The target is oxalate decarboxylase OxdD from Bacillota.

Target sequence: MKTERVENMCGGEGHVIIKHILGETELNGKCGLYAEVTLEPGCTLGYHEHHGESETYYILSGEGMYDDNGNSRAVKAGDVTYTPDNCGHGLLNTGLEDLVFMALIIKE

Starting binder, an antibody Fv (H: heavy chain, L: light chain, each numbered sequentially): VH: EVKLEESGGGLVQPGGSMKLSCAASGFTFDNYIMNWVRQSPEKGLEWVAEISPYFFAPAIYYAESVKERFTILRDDSKSSVYLQMNSLRAEDTGIYYCSRRPIPTSEDENYGMDVWGAGTTVTVSS VL: DIQMTQSPTSLSASVGETVTITCRTSENIGNYLTWYQQKQGKSPQVLVYNTDKLEDGVPSRFSGSGSGTQYSLKINSLQPEDFGTYYCQHHKGHHRTFGGGTKLEIK

Predicted starting complex, target first:
Amino acid sequence: MKTERVENMCGGEGHVIIKHILGETELNGKCGLYAEVTLEPGCTLGYHEHHGESETYYILSGEGMYDDNGNSRAVKAGDVTYTPDNCGHGLLNTGLEDLVFMALIIKE
Amino acid sequence: EVKLEESGGGLVQPGGSMKLSCAASGFTFDNYIMNWVRQSPEKGLEWVAEISPYFFAPAIYYAESVKERFTILRDDSKSSVYLQMNSLRAEDTGIYYCSRRPIPTSEDENYGMDVWGAGTTVTVSS
Amino acid sequence: DIQMTQSPTSLSASVGETVTITCRTSENIGNYLTWYQQKQGKSPQVLVYNTDKLEDGVPSRFSGSGSGTQYSLKINSLQPEDFGTYYCQHHKGHHRTFGGGTKLEIK
């Protein structure tokens, strides 16, 4: 499994740690991403839009503020988010612990 | 019981600066997104800015017409939100309202601005 | 930016009548639509949020509906206290845009 660290991802604060569960071969052009993502306290996965694809987050641990198409809500472990085609989202870790979630991008 | 009180309005010349304040009481301030909205006869209601309650990394958004001239700030310890207005123009004239918007925990709770202050008047004129 | 067209600009009606105010948007805004009432000399008050959810304390004669790019506020059995100006607002994305308003006058 490949792990990468992305600074200021999508214009957010701090860094995002991405542990890729599947490689390009296993994704098979059907999914854009299947990864475990970690936001340290105060880090943001910046707001971004999806085009030709959708993205789901499944929150494993921690708590955050989820920007759902410009409308923020609190999220916690067990919560699921879904961003359809031509919509946007972002996620901020508002807690004192790591915010860890699964991210899945499905291509059209 | 829930109350928002704006202050700091008045007459100011074009190109001048002014700082508005909004004092909140009767609710848990750090559970709310705070807003400034202005109103004039020519434009009606116009959203100006919003700020989320996260002290270290608040989400801050501005209307395009005020971006880079106005700065929204909040101080959760004083239950207050502020609007620093610089490079004021005649078109900034209006009544400025402070308002709050609840933060939901569910995607089907897209709340509006449920409490507003009475407003403070800003007049930008020579 | 998403354009908001609110109609009518003004409306006169008698007590007991039913009125409908319409808001059209330049693109799909989903359920990110809120209706406000503003009485003369006062600040706005939420009536309906999330397209069709009634704010606590608002009389049941008010109702919201719509989807996509067309939304309506309906006031059944108009009362004298209902006169004032009504605004729709979208809040999709990172901008909030109000409609131009509808002034409701009681005959």

Every structure and every outcome described here was computed by a model; none was measured in an experiment.

## Round 1: H:Thr105Ile

Computed for H:Thr105Ile, set against the starting design as the reference: essentially unaltered binding to the target. The reference therefore stayed as it was. Residue 105 sits in CDR-H3, where the threonine only grazed target Arg73 and Ala74, and the isoleucine did the same. Around it, small contacts were exchanged. H:Arg101 gained a hydrogen bond to target Asn71 and H:Pro104 came to rest on Ser72, while H:Pro104 lost its backbone pairing with Ala74, H:Ile103 its contact with Arg73, and L:His94 its contact with Gly70. A likely reading is that a side chain touching the target so lightly can trade polarity for greasy bulk at little cost.

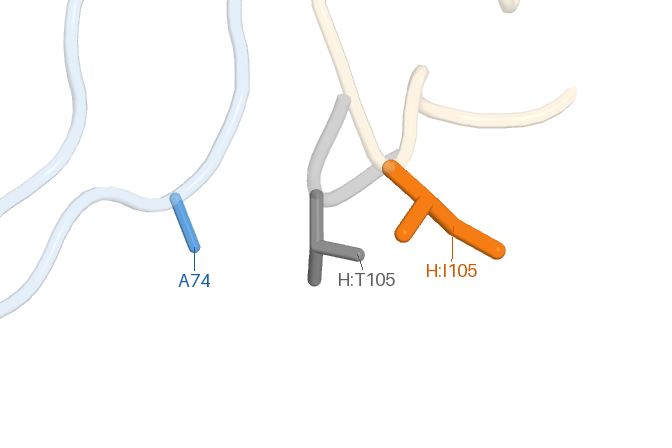
Close-up of H:Thr105Ile, with the old side chain in gray, the new one in orange and target Ala74 in blue. Here and below, any dashes link polar atoms that lie close in one sampled model; the text follows the consensus of the predictions, so the two can differ.

## Round 2: H:Pro104Thr/L:Gly30Tyr

In simulations of the complex with the target, the H:Pro104Thr/L:Gly30Tyr variant was predicted to bind more favorably than the reference, and both mutations were carried forward. In CDR-H3, H:Pro104 had rested on target Arg73 and paired backbone to backbone with Ala74; threonine kept the pairing but not the contact with Arg73. In CDR-L1, L:Gly30 had no steady contact, whereas the new tyrosine lay against target Pro84 and Cys87 and its side chain hydrogen-bonded to the backbone of Asp85. Elsewhere, the side chains of H:Arg101 and L:Lys92 gained hydrogen bonds to the backbones of Gly70 and Asn86, and H:Asn110 met Asn71. The tyrosine plausibly helped by offering an aromatic surface where glycine had no side chain, but the two mutations were not tested apart, so the predicted gain belongs to the pair.

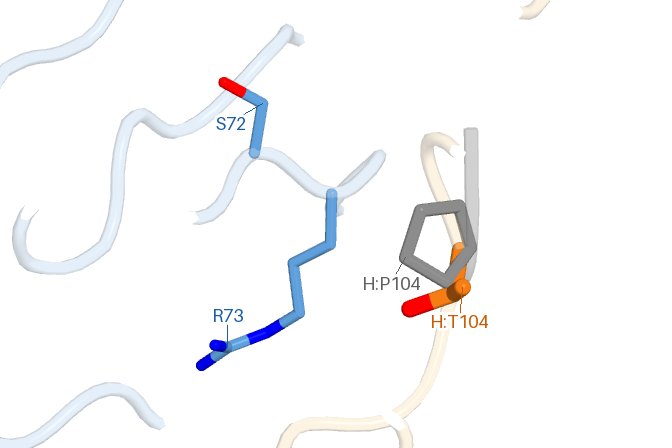
Close-up of H:Pro104Thr, with target Ser72 and Arg73.

## Round 3: H:Ile103Leu/L:Gly93Asp

Predicted annotation for H:Ile103Leu/L:Gly93Asp: strongly affinity-reducing. Neither mutation was kept. In the reference, H:Ile103 of CDR-H3 lay against target Met65, Ser72 and Arg73, and L:Gly93 of CDR-L3 paired through its backbone with Asn69. In the variant, the model could no longer place either residue reliably, so no replacement contacts can be described. Leucine is close to isoleucine in size and character, while aspartate brought both bulk and negative charge to a stretch of target that includes Asp67 and Asp68. That makes the aspartate the likelier culprit, though this remains an inference, because the pair was never separated.

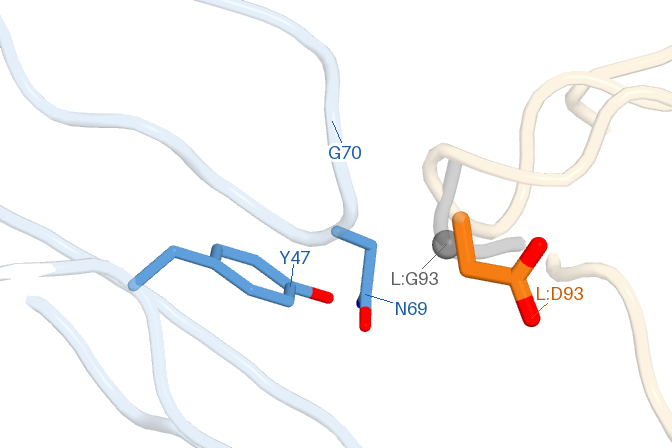
Close-up of L:Gly93Asp, with target Tyr47, Asn69 and Gly70.

## Round 4: L:His94Arg

Upon L:His94Arg, the complex with the target was predicted to form far less readily, and the reference was retained. L:His94, in CDR-L3, had touched target Tyr47, Asp67 and Gly70 and hydrogen-bonded to Asp67. Arginine kept only the contact with Tyr47. On charge alone, arginine might seem a good partner for Asp67, yet the model showed no such interaction. The probable explanation is size: the longer side chain did not fit where the compact histidine ring had.

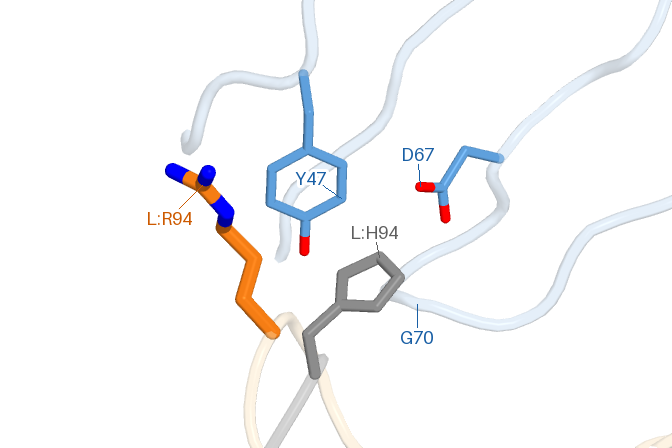
Close-up of L:His94Arg, with target Tyr47, Asp67 and Gly70.

## Round 5: L:Ile29Val

Swapped into the reference, the L:Ile29Val change was predicted to boost binding to the target, and it was carried forward. Residue 29 lies in CDR-L1, beside the tyrosine introduced at L:30. Neither the isoleucine nor the valine made a steady contact with the target, and no contact changed elsewhere. The mutation removed a little greasy bulk, but the contacts do not explain why that should have helped.

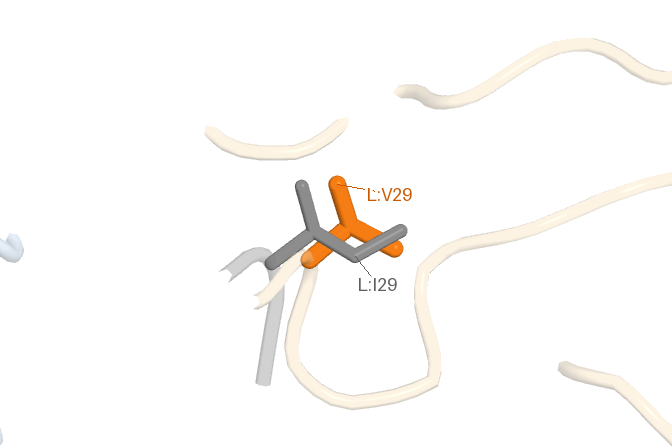
Close-up of L:Ile29Val, where no target residue is close enough to be drawn.

## Round 6: H:Ser106Ala

Computed for H:Ser106Ala: binding to the target about the same as the reference, which was left unchanged. This CDR-H3 serine had only brushed target Arg73, and alanine did likewise. The one other difference was that L:His94 now also rested on Asp67. The serine hydroxyl made no hydrogen bond to the target, which probably explains why its removal mattered so little.

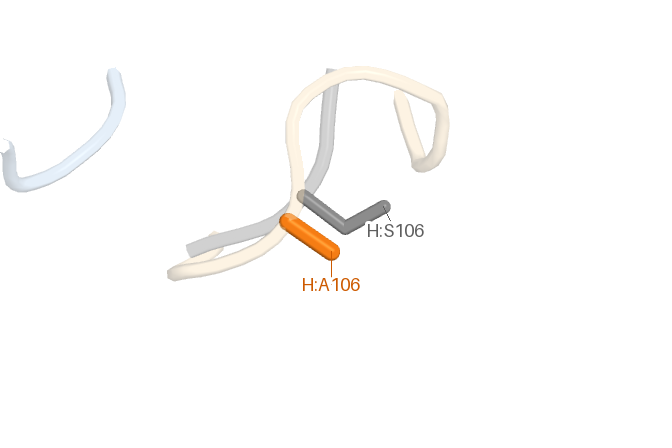
Close-up of H:Ser106Ala, where no target residue is close enough to be drawn.

## Round 7: L:His94Asp/L:Arg96Leu

In simulations of the complex with the target, the L:His94Asp/L:Arg96Leu variant was predicted to bind far less favorably than the reference, and both mutations were dropped. Both positions are in CDR-L3. L:His94 had rested on target Tyr47 and Gly70 and hydrogen-bonded to Asp67, while the side chain of L:Arg96 had hydrogen-bonded to the backbone of Gly70. Neither new residue was placed with confidence. Aspartate would have set a negative charge near the target's own Asp67, and leucine cannot make a side-chain hydrogen bond; either fault could have contributed, and the pair does not show which weighed more.

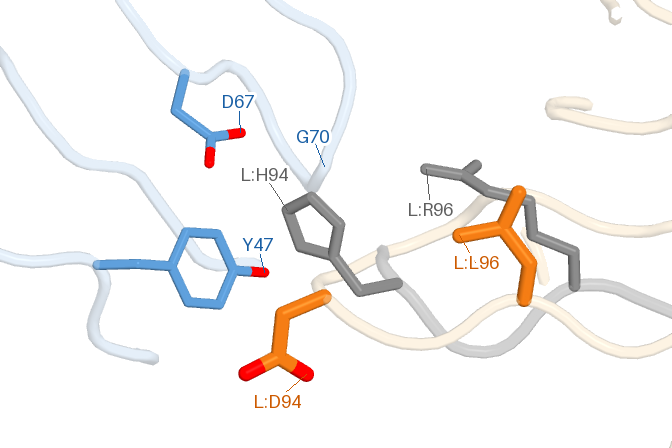
Close-up of L:His94Asp/L:Arg96Leu, with target Tyr47, Asp67 and Gly70.

## Round 8: H:Phe55Leu/L:Tyr32Thr

Predicted annotation for H:Phe55Leu/L:Tyr32Thr: strongly affinity-reducing. The reference kept both of its aromatic residues. H:Phe55, in CDR-H2, had only skimmed target Thr44 and Leu92, and leucine held no steady contact. L:Tyr32, in CDR-L1, had lain against Asn69 and Asn71; threonine just grazed Asn71. The neighboring H:Phe56 also lost its contacts with Met65, Tyr66 and Asp67. Loss of aromatic surface is a reasonable explanation, but the result cannot be divided between the two chains.

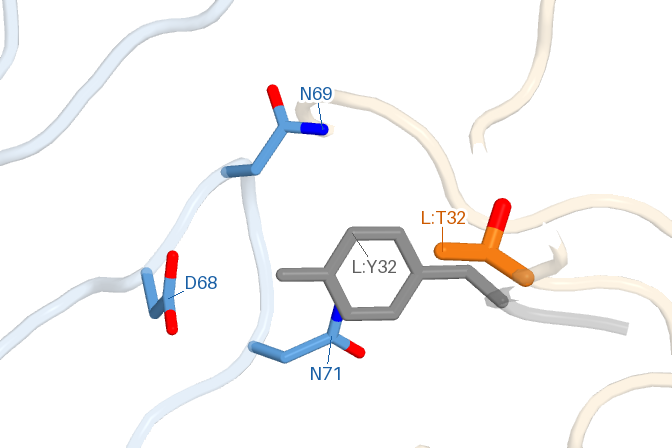
Close-up of L:Tyr32Thr, with target Asp68, Asn69 and Asn71.

## Round 9: H:Arg101Lys

Upon H:Arg101Lys, the complex with the target was predicted to form more readily, and lysine entered the reference. The arginine, in CDR-H3, had used its side chain to hydrogen-bond to the backbone of target Gly70. Lysine instead hydrogen-bonded to Asn71 and lay against it, and H:Thr104 gained a backbone pairing with Ser72. Both side chains are positively charged, so charge alone does not account for the difference; the slimmer lysine may simply have suited Asn71 better.

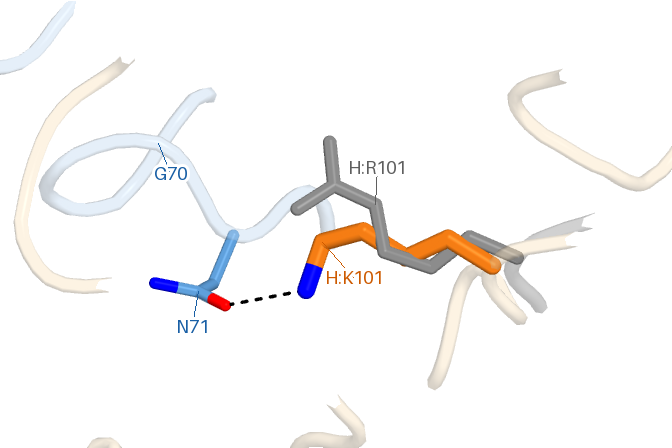
Close-up of H:Arg101Lys, with target Gly70 and Asn71.

## Round 10: H:Ser52Gln

Swapped into the reference, the H:Ser52Gln change was predicted to impair binding to the target, and serine was retained. H:Ser52, in CDR-H2, had no steady contact. Glutamine hydrogen-bonded to target Ser72, and H:Ile103 gained a contact with Arg73. The contacts therefore do not explain the decline. An added hydrogen bond is no guarantee of a better prediction, and the larger polar side chain may have carried a cost that the contacts do not reveal.

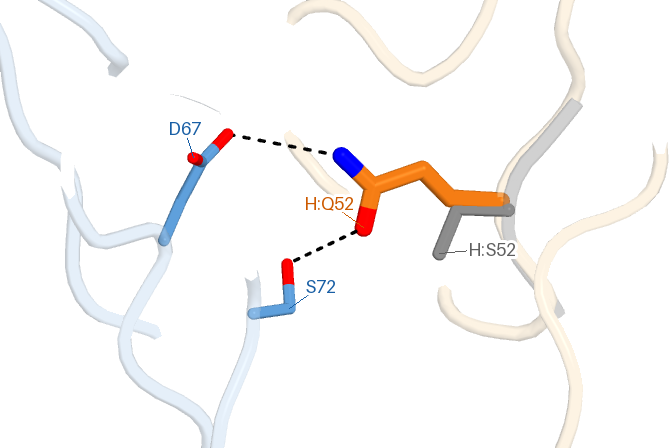
Close-up of H:Ser52Gln, with target Asp67 and Ser72.

## Round 11: H:Asn110Arg

Computed for H:Asn110Arg: roughly unaltered binding to the target, so asparagine stayed in the reference. H:Asn110, in CDR-H3, had rested on target Asn71, and arginine found no steady contact. The salt bridge from H:Glu107 to Arg73 and the hydrogen bond from L:Tyr32 to Asp68 also disappeared. The contacts do not show what made up for these losses; presumably none of the three was decisive.

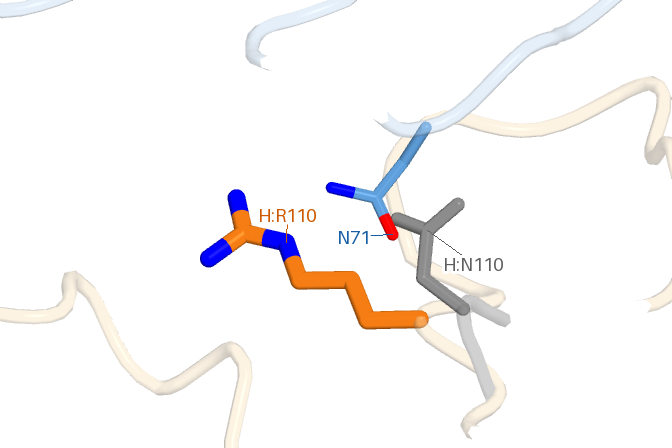
Close-up of H:Asn110Arg, with target Asn71.

## Round 12: H:Asn110Arg/L:His94Arg

In simulations of the complex with the target, the H:Asn110Arg/L:His94Arg variant was predicted to bind less favorably than the reference, which remained in place. Arginine at H:110 again lost the contact with target Asn71. At L:94, the histidine's hydrogen bond to Asp67 and contact with Gly70 vanished, leaving only Tyr47. H:Phe56 let go of Tyr66 and Ser72, and H:Lys101 no longer lay against Asn71. Since H:Asn110Arg alone had been nearly neutral and L:His94Arg alone had been strongly unfavorable in an earlier reference, the L:94 change probably accounted for most of the predicted loss.

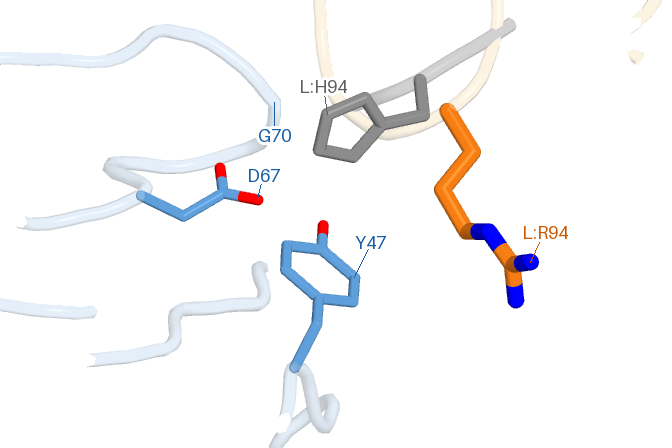
Close-up of L:His94Arg, with target Tyr47, Asp67 and Gly70.

## Round 13: L:Tyr32Phe

Predicted annotation for L:Tyr32Phe: close to affinity-neutral. The reference kept its tyrosine. The mutation removed only the hydroxyl, and with it the hydrogen bond to target Asp68, while the ring still lay against Asn69 and Asn71. This suggests that the aromatic ring contributed more than the hydroxyl at this position.

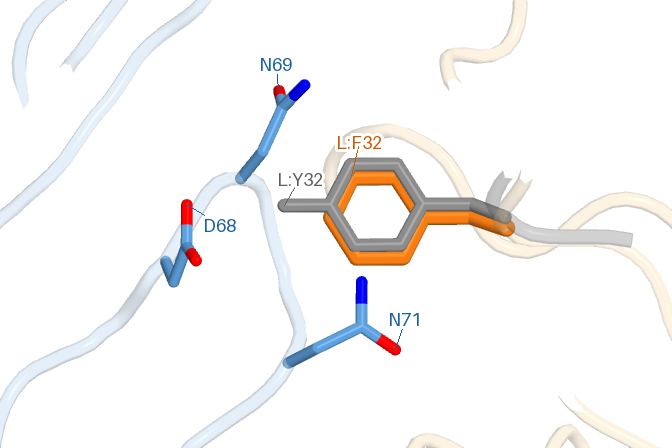
Close-up of L:Tyr32Phe, with target Asp68, Asn69 and Asn71.

## Round 14: L:His91Lys

Upon L:His91Lys, the complex with the target was predicted to form far less readily, and histidine was retained. L:His91, in CDR-L3, had hydrogen-bonded to target Asn71 through both its backbone and its side chain. Lysine merely grazed Asn69 and Asn71. The contacts of H:Lys101 and L:Tyr32 with Asn71, and of L:Lys92 with Asn69, were lost as well. A long, flexible, charged chain was probably a poor substitute for the compact histidine ring.

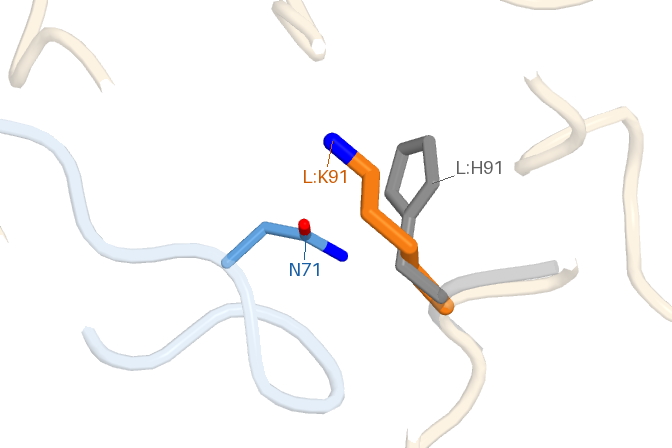
Close-up of L:His91Lys, with target Asn71.

## The best design and what the target wants

The best design was the reference left by round 9, carrying H:Pro104Thr, L:Gly30Tyr, L:Ile29Val and H:Arg101Lys. It was predicted to bind far better than the starting design.

Final binder sequence: VH: EVKLEESGGGLVQPGGSMKLSCAASGFTFDNYIMNWVRQSPEKGLEWVAEISPYFFAPAIYYAESVKERFTILRDDSKSSVYLQMNSLRAEDTGIYYCSRKPITTSEDENYGMDVWGAGTTVTVSS VL: DIQMTQSPTSLSASVGETVTITCRTSENVYNYLTWYQQKQGKSPQVLVYNTDKLEDGVPSRFSGSGSGTQYSLKINSLQPEDFGTYYCQHHKGHHRTFGGGTKLEIK

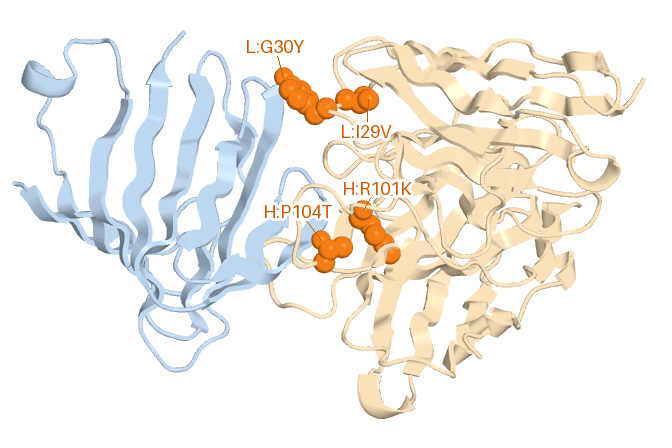
The whole final complex, with the target in pale blue, the binder in pale orange, and the side chains that differ from the start (H:101, H:104, L:29 and L:30) as orange spheres.

The predictions favored a binder that grips the target's polar stretch from Asp67 to Ala74 mainly through CDR-L3 and CDR-H3. L:94 wanted a compact histidine beside Asp67: arginine was unfavorable alone and in a pair, and aspartate was tried only in a pair that fared far worse. L:91 wanted histidine for Asn71, not lysine. L:32 wanted an aromatic ring, with or without the hydroxyl. H:101 favored lysine over arginine.

Other lessons are less certain. Tyrosine at L:30, glycine at L:93 and arginine at L:96 all looked valuable, but each was changed only alongside another residue. H:Tyr54, H:Phe56 and H:Ile103 covered target Met65 with greasy or aromatic surface, which seems worth keeping, although the first two were never changed and the third only in a pair. H:105, H:106 and H:110 tolerated the single changes tried.

The predictions advise against adding negative charge near Asp67 and Asp68, forcing long side chains into places held by compact ones, and counting a new hydrogen bond as a gain in itself.